Minibinder mutations against a predicted AAA-ATPase from Bacteroides caccae

An arginine just ahead of a hydrophobic strand was the landmark of this site, touched by both the helix and the first strand of the starting binder. The target was a predicted AAA-ATPase from Bacteroides caccae, possibly a single domain of it, and the binder was a 65-residue miniprotein. No binding measurements entered into this account, and all structures and effects were predicted.

Target sequence: MEKLEKDWVKYPVLHLDLNTEKYDIPESLENKLNGALVEWEKMYGAESSGKSLAMRFEGIIKRACRQEGQRVVILVEEYDKPMLQAIGDDALQKSFRNTLEAFYGALKS

Starting binder: MTEAERIIAELLRLAAEIYARSPGRRVLVYVVEPPDEEDGDPFTFGFEITDPAEVEAAVSKALAQ

The predicted pose of the binder on its target:
Amino acid sequence: MEKLEKDWVKYPVLHLDLNTEKYDIPESLENKLNGALVEWEKMYGAESSGKSLAMRFEGIIKRACRQEGQRVVILVEEYDKPMLQAIGDDALQKSFRNTLEAFYGALKS
Amino acid sequence: MTEAERIIAELLRLAAEIYARSPGRRVLVYVVEPPDEEDGDPFTFGFEITDPAEVEAAVSKALAQ
């Protein structure tokens, strides 16, 4: 796998590639997001209580920005794949939309 | 070059690299800037990459918000 971050930027990039999962139940999306959060928490620290995915993401962003002392870029590849794979399944779409809206809420202040 | 122009140039380079490696992929980019004030919130903006040639316009529009 090529490391885009090292080749073009001098600031941290939090990379989430949603193409690498099959999104056919609510847990598939939640597990993918959790996996990314776990990796980023290794780099920027973790809070020690059962925080939501969104709260963990917000904390990671704040800590990364503080620790690096500069801008942080969040890159989400295939960001719409979960919703596209849920076409025709109204309950799954609602679940994915709720999860993604809450998660991306960490990016809005 | 202004700060905004520099950010746009960096993001265009990122978009071109992503597009070259993964043609047809849809990508969201969010940029989180440290706050200007000690107690302020980070400034955040985002845009969608579906065509690298349009990234400059999308970033400029997002920054105008």
């Amino acid at each position: 796998m090529e490391k885009l971050e090292k080749d073009w930027v001098k600031y941290p990039v939090l990379h989430l590639d949603l193409n690498t999962e099959k999104y056919d139940i609510p847990e598939s999306l939640e597990n993918k997001l959790n996996g990314a959060l776990v990796e980023w928490e290794k780099m920027y620290g973790a809070e020690s209580s059962g925080k939501s995915l969104a709260m963990r993401f917000e904390g990671i962003i704040k800590r990364a920005c503080r620790q690096e002392g500069q801008r942080v870029v969040i890159l989400v590849e295939e960001y719409d794949k979960p919703m596209l794979q849920a076409i025709g399944d109204d309950a799954l779409q609602k679940s994915f939309r709720n999860t993604l809206e809450a998660f991306y809420g960490a990016l809005k202040s | 070059m202004t700060e905004a122009e520099r950010i746009i140039a960096e993001l265009l380079r990122l978009a071109a690299e992503i597009y070259a490696r993964s043609p047809g992929r849809r990508v969201l980019v969010y940029v989180v800037e440290p706050p200007d004030e000690e107690d302020g919130d980070p400034f955040t903006f985002g845009f969608e990459i579906t065509d690298p040639a349009e990234v400059e316009a999308a970033v400029s529009k997002a920054l105008a918000q």

The arginine was target R71, which formed salt bridges with binder E3 and E33. The binder's first strand ran alongside the target's strand, with backbone hydrogen bonds from binder L28, Y30 and V32 to target V76, I74 and V72, respectively. Its first helix lay over target W8, Y11 and L75, while binder R25 and R26 met an acidic patch made of target D17, E77, E78 and D80. A script chose the mutations and applied each set to the best design so far.

1. With E48->Q, the predicted association of the binder with the target seemed to hold. On the binder's second strand, E48 had rested against target Y79 and hydrogen-bonded to it, and glutamine did both as well. An amide has much the same reach as a carboxylate and can still accept a hydrogen bond, so the charge was probably dispensable. Binder R13 lost a contact with target W8 at no evident cost. The starting design stayed in place.

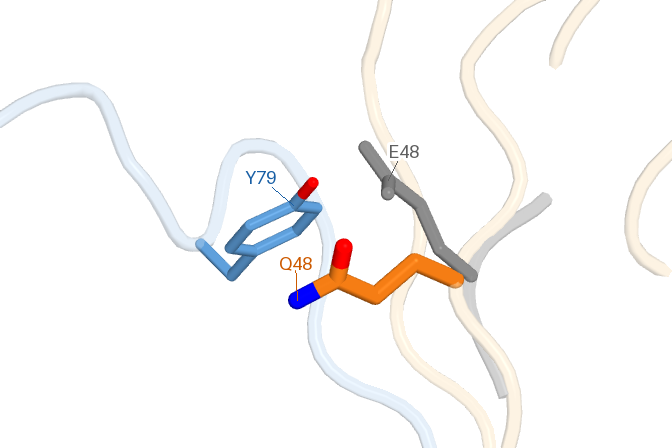
Binder E48->Q beside target Y79, with the old side chain in gray, the new one in orange and the target's residues in blue. Here and below, any dashes link polar atoms that lie close in one sampled model; the description keeps to bonds found in a majority of the models.

2. For the binder carrying Y30->R, the modelled association was on par with the best design so far. On the first strand, the tyrosine ring had lain against target I74 and L107. Arginine kept the backbone bond to I74 and still reached L107, but gave up the side-chain contact with I74, which binder V32 picked up. The aliphatic stem of arginine may have stood in for part of the ring. The mutation was not kept.

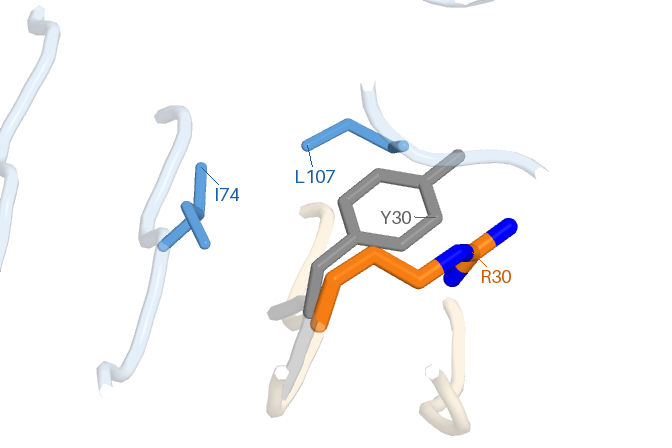
Binder Y30->R with target I74 and L107.

3. For the D41->N mutant, the predicted strength of binding persisted. D41 sat in a binder loop without any lasting contact with the target, and asparagine only grazed target K62. Removing a charge so far out on the rim apparently mattered little. Binder R13 and E17 both let go of target W8, which suggested that these contacts contributed little too. The starting design was retained.

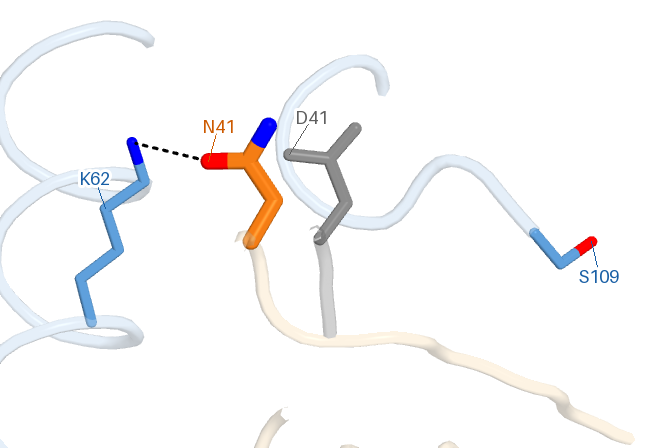
Binder D41->N with target K62 and S109.

4. E10->R + R26->Y + V32->L amounted to a large loss for predicted binding. The mutant could not be placed reliably on the target, so there were no new contacts to read. In the starting binder, helix residue E10 had hydrogen-bonded to target Y11, R26 had formed a salt bridge with target D80, and V32 had touched target I61. Tyrosine could not supply that salt bridge, and leucine may have fitted the strand less well than valine, but the three mutations could not be judged separately. All were discarded.

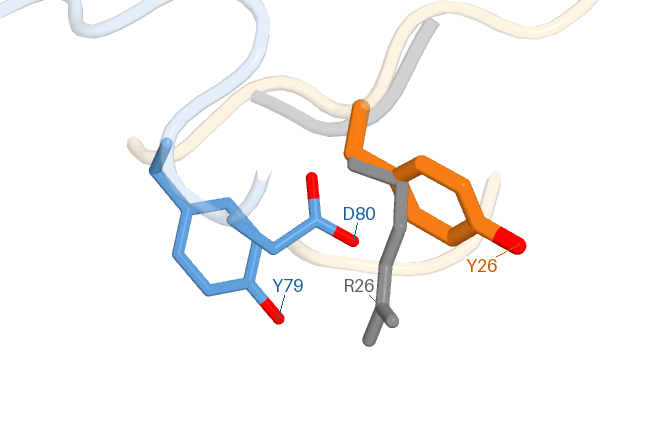
Binder R26->Y with target Y79 and D80.

5. In summary, R13->I was a neutral change in the predictions. From the binder's helix, R13 had leaned on target W8 and donated a hydrogen bond to its backbone. Isoleucine, shorter and without a side-chain donor, made no persistent contact at all. The arginine's bond was probably worth little, as often happens where water competes for the same partners. The mutation was not carried forward.

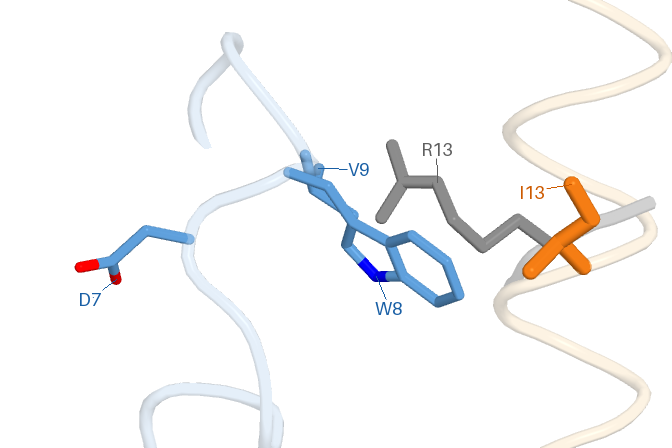
Binder R13->I with target D7, W8 and V9.

6. What E10->F + L28->E + E48->Y did, basically, was boost predicted binding. On the binder's helix, F10 gave up the hydrogen bond to target Y11 and settled among target K10, Y11, V13 and V73. Binder E28 kept the backbone bond to target V76 and the contact with Y79, while binder Y48 lay against Y79 without the earlier hydrogen bond. Binder R21 also gained a salt bridge with target E77. An aromatic ring covering a largely nonpolar patch was a plausible source of the gain, although no mutant isolated it. All three mutations went into the new best design so far.

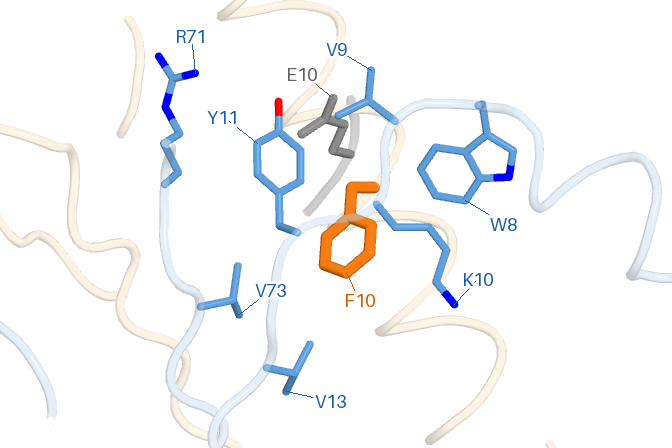
Binder E10->F with target W8, V9, K10, Y11, V13, R71 and V73.

7. With Y30->F, the computed association seemed to improve. Phenylalanine preserved the backbone bond to target I74 and the contacts with I74 and L107, and it also reached target V76. Farther off, a hydrogen bond involving the backbone appeared between binder E3 and target R71. Tyrosine and arginine had performed alike here and both end in a polar group, so this hydrophobic surface may have preferred a wholly nonpolar side chain. The mutation was carried forward.

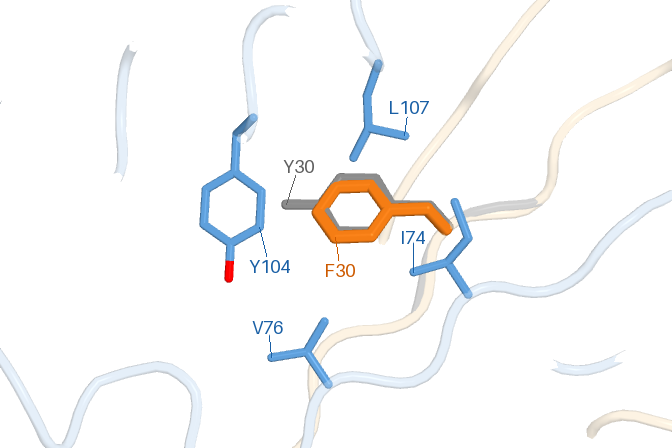
Binder Y30->F with target I74, V76, Y104 and L107.

8. For the binder carrying T44->I, the predicted association was disfavored relative to the best design so far. On the second strand, T44 had both touched target L107 and hydrogen-bonded to its backbone. Isoleucine kept the touch but had no hydroxyl for the bond, which may have left a backbone group of the target without a partner. Binder I7 also drew away from target Y11 and R71. Threonine was kept.

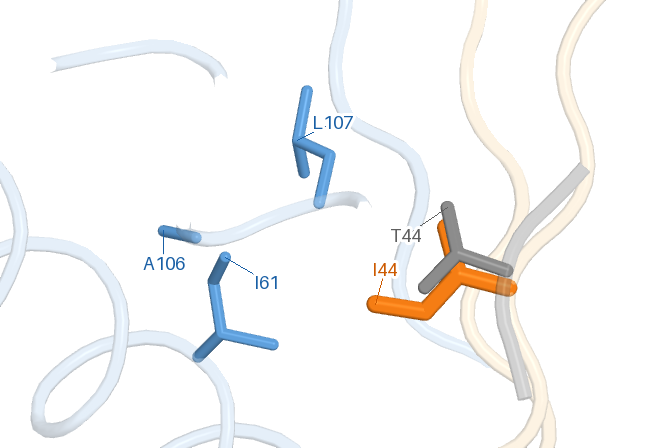
Binder T44->I with target I61, A106 and L107.

9. For the E28->S mutant, the modelled strength of binding shrank. Serine made the same backbone bond to target V76 and still touched Y79, so the local contacts did not explain the drop. Leucine and glutamate are both longer and may have covered the tyrosine ring more fully. Elsewhere, binder F30 lost target V76, and binder E3 lost its hydrogen bond with target R71. E28 remained.

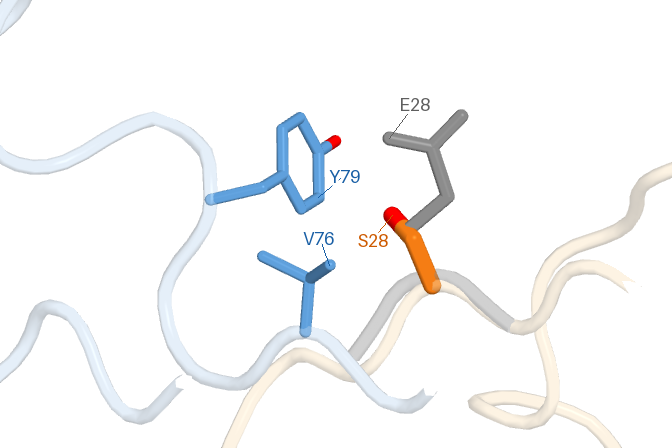
Binder E28->S with target V76 and Y79.

10. R26->N + V32->E + E38->Y came out as a large loss for predicted binding. Binder N26 held on to the backbone pairing with target E78, but the arginine's salt bridges to E78 and D80 gave way to a neutral hydrogen bond with D80. Binder E32 put a carboxylate among target I61, I74 and L107, where shedding its water would be costly. In the binder's loop, E38 had made no regular contact and Y38 only brushed target R71. The lost salt bridges and the misplaced charge were both plausible causes, and none of the mutations was kept.

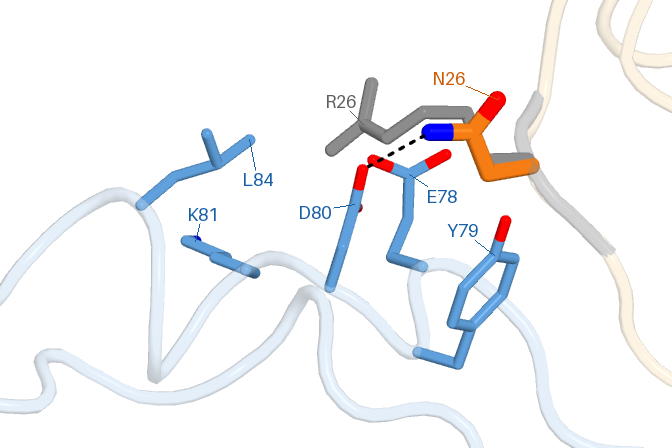
Binder R26->N with target E78, Y79, D80, K81 and L84.

11. Y48->T was, in sum, a setback for predicted binding. Threonine still touched target Y79, but offered it far less surface than a tyrosine ring. Since glutamate and glutamine had been interchangeable here, reach may have mattered more than charge. The binder's helix also loosened, with I7 leaving target Y11 and F10 leaving target V13. Y48 stayed.

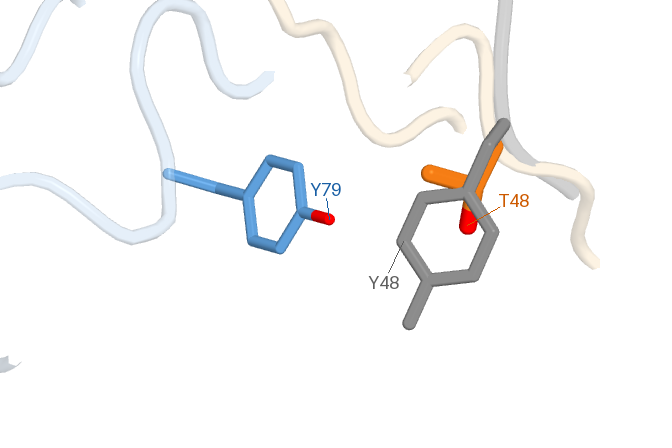
Binder Y48->T with target Y79.

12. What R6->I + L14->A + V32->Q did was sharply reduce predicted binding. On the binder's helix, position 6 moved its contact from target V9 to Y11, and A14 hardly reached target L75, which leucine had covered. Binder I18 lost L75 as well. On the binder's strand, Q32 kept the backbone bond to target V72 but brought a polar amide up against I61, I74 and L107. Hydrophobic contact thus seemed to suffer on both sides of the paired strands, though the share of each mutation was unknown. The mutant was dropped.

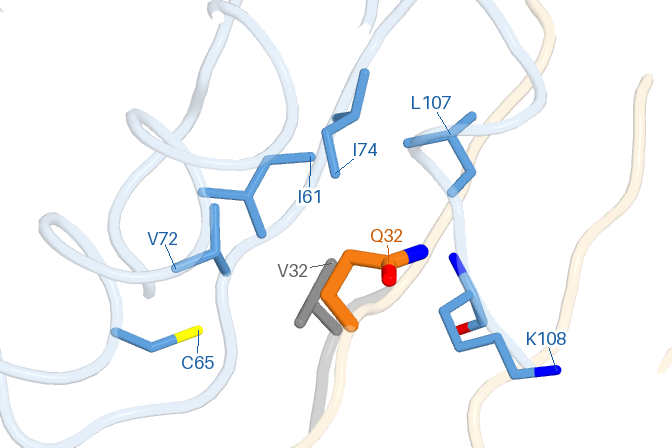
Binder V32->Q with target I61, C65, V72, I74, L107 and K108.

13. With V29->I, the predicted association seemed to improve greatly. Both valine and isoleucine, in the middle of the binder's first strand, only skimmed target V73, I74 and L75, so direct contacts did not account for the effect. Nearby, binder F10 gained target K10 and binder V32 gained C65, while binder F30 lost V76. The extra carbon may have filled space between the binder's strand and helix while preserving the beta branching that suits a strand. This mutant became the best design so far.

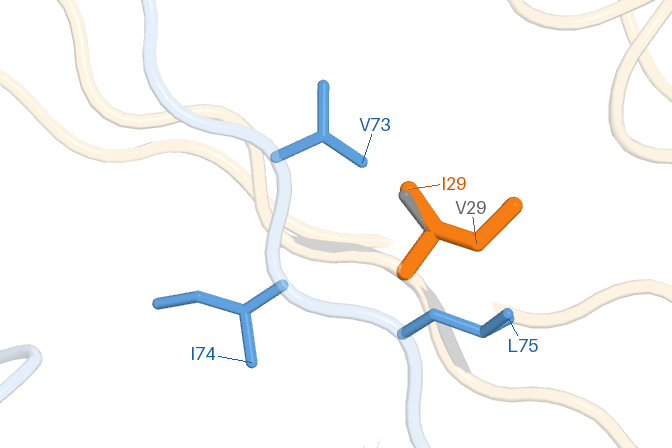
Binder V29->I with target V73, I74 and L75.

14. For the binder carrying R6->Q + I7->L + Y48->K, the computed association was on par with the best design so far. On the helix, Q6 rested on target V9, which arginine had only skirted, and L7 took over isoleucine's contacts with target Y11 and R71. Binder K48 still lay against target Y79, consistent with a long side chain serving there even without a ring. Opposing effects could have cancelled, however. The mutations were not adopted.

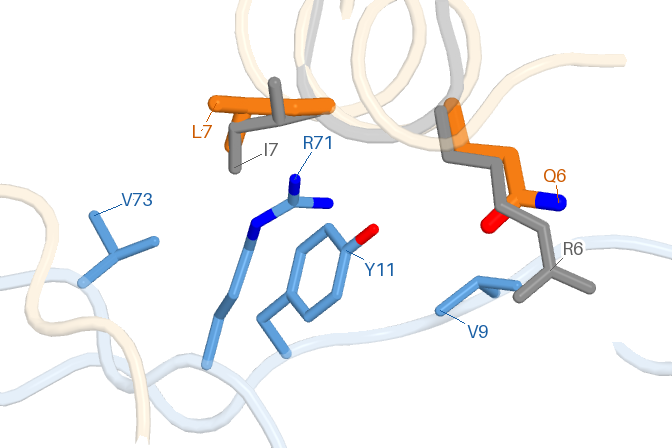
Binder I7->L and R6->Q with target V9, Y11, R71 and V73.

15. For the R21->E + V32->I + E33->I mutant, the predicted strength of binding shrank markedly. On the binder's helix, E21 lost the salt bridge to target E77, and on its strand, I33 lost the one to target R71. The pose also shifted: the backbone of binder I32 paired with target I74 instead of V72, and binder E28 paired with target E78, as though the strand had slid by two residues. Binder F10 came off target V73. The salt bridges may have helped to fix the alignment, but the bulkier residue at 32 could also have disturbed it. All three mutations were discarded.

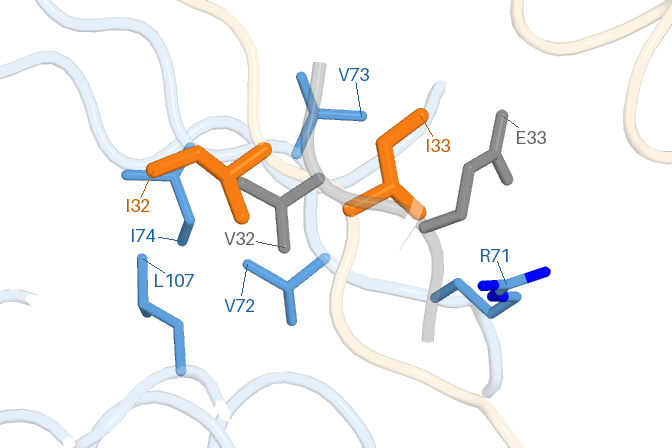
Binder V32->I and E33->I with target R71, V72, V73, I74 and L107, the old binder being laid onto the new pose.

16. E3->D registered as a loss for predicted binding. At the start of the binder's helix, aspartate kept the hydrogen bond with target R71 but no longer formed the salt bridge. The charge was unchanged and the side chain one carbon shorter, so it probably could not reach the arginine's charged tip. E3 was retained.

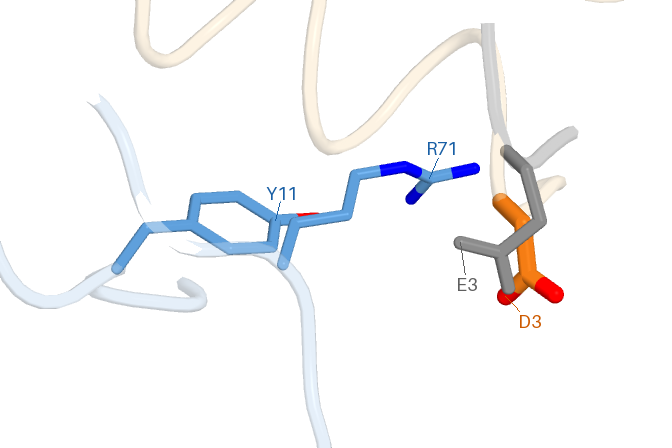
Binder E3->D with target Y11 and R71.

17. The summary for P42->Y was a large predicted setback. Proline, in a binder loop, had kept no stable contact with the target, whereas tyrosine lay against target K62. Meanwhile binder F30 lost target Y104, and binder E3 lost its hydrogen bond with target R71, gaining one to Y11. These changes hardly explained so large a drop. Proline restricts the backbone and may have held the loop in a useful shape, so the cost could have arisen within the binder. The mutation was not kept.

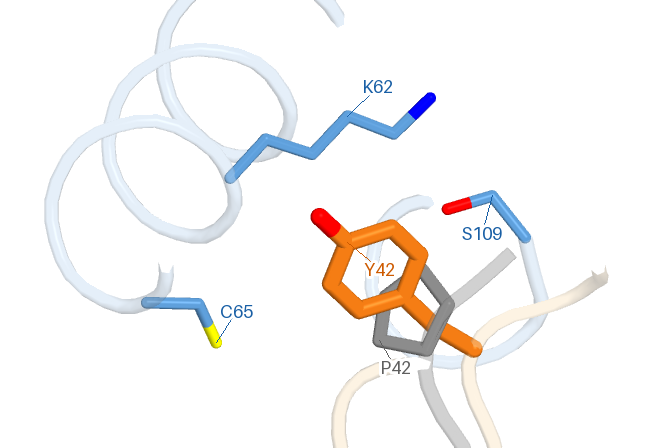
Binder P42->Y with target K62, C65 and S109.

The best design overall was mutant 13, which carried E10->F + L28->E + V29->I + Y30->F + E48->Y. Its interface was modelled with confidence, and it was predicted to bind far better than the starting design.

Final binder: MTEAERIIAFLLRLAAEIYARSPGRRVEIFVVEPPDEEDGDPFTFGFYITDPAEVEAAVSKALAQ

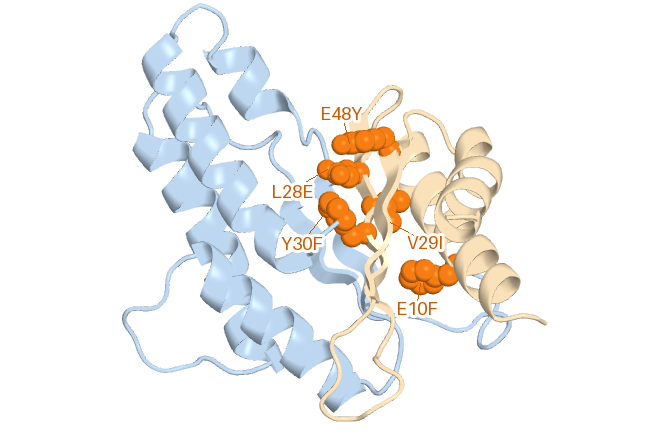
The whole final complex, with the target in pale blue, the binder in pale orange and the side chains that differ from the start as orange spheres.

For this target, the predictions favored a binder strand paired through the backbone at positions 26, 28, 30 and 32 with target E78, V76, I74 and V72, and flanked by nonpolar side chains. Binder F30, against target I74, Y104 and L107, and binder I29 were each supported by a single mutation. The best design also had binder V32 against target I61 and C65, F10 among target Y11, V13 and V73, and L14 and I18 over target L75. Every mutant that replaced V32 fared far worse, though each carried other mutations too.

Around that core, the predictions favored charged side chains long enough to reach their partners: binder E3 and E33 for target R71, and binder R21, R25 and R26 for the acidic patch around target E77, E78 and D80. Only E3 among these was tested alone. Binder positions 28 and 48 did better with longer side chains against target Y79, while positions 13 and 41 tolerated the changes tried. The changes to avoid, by these predictions, were shortening binder residues 3, 28 or 48, exchanging T44 for isoleucine, putting a large ring in place of P42 and, less certainly, placing a polar group at 32 or removing the flanking salt bridges.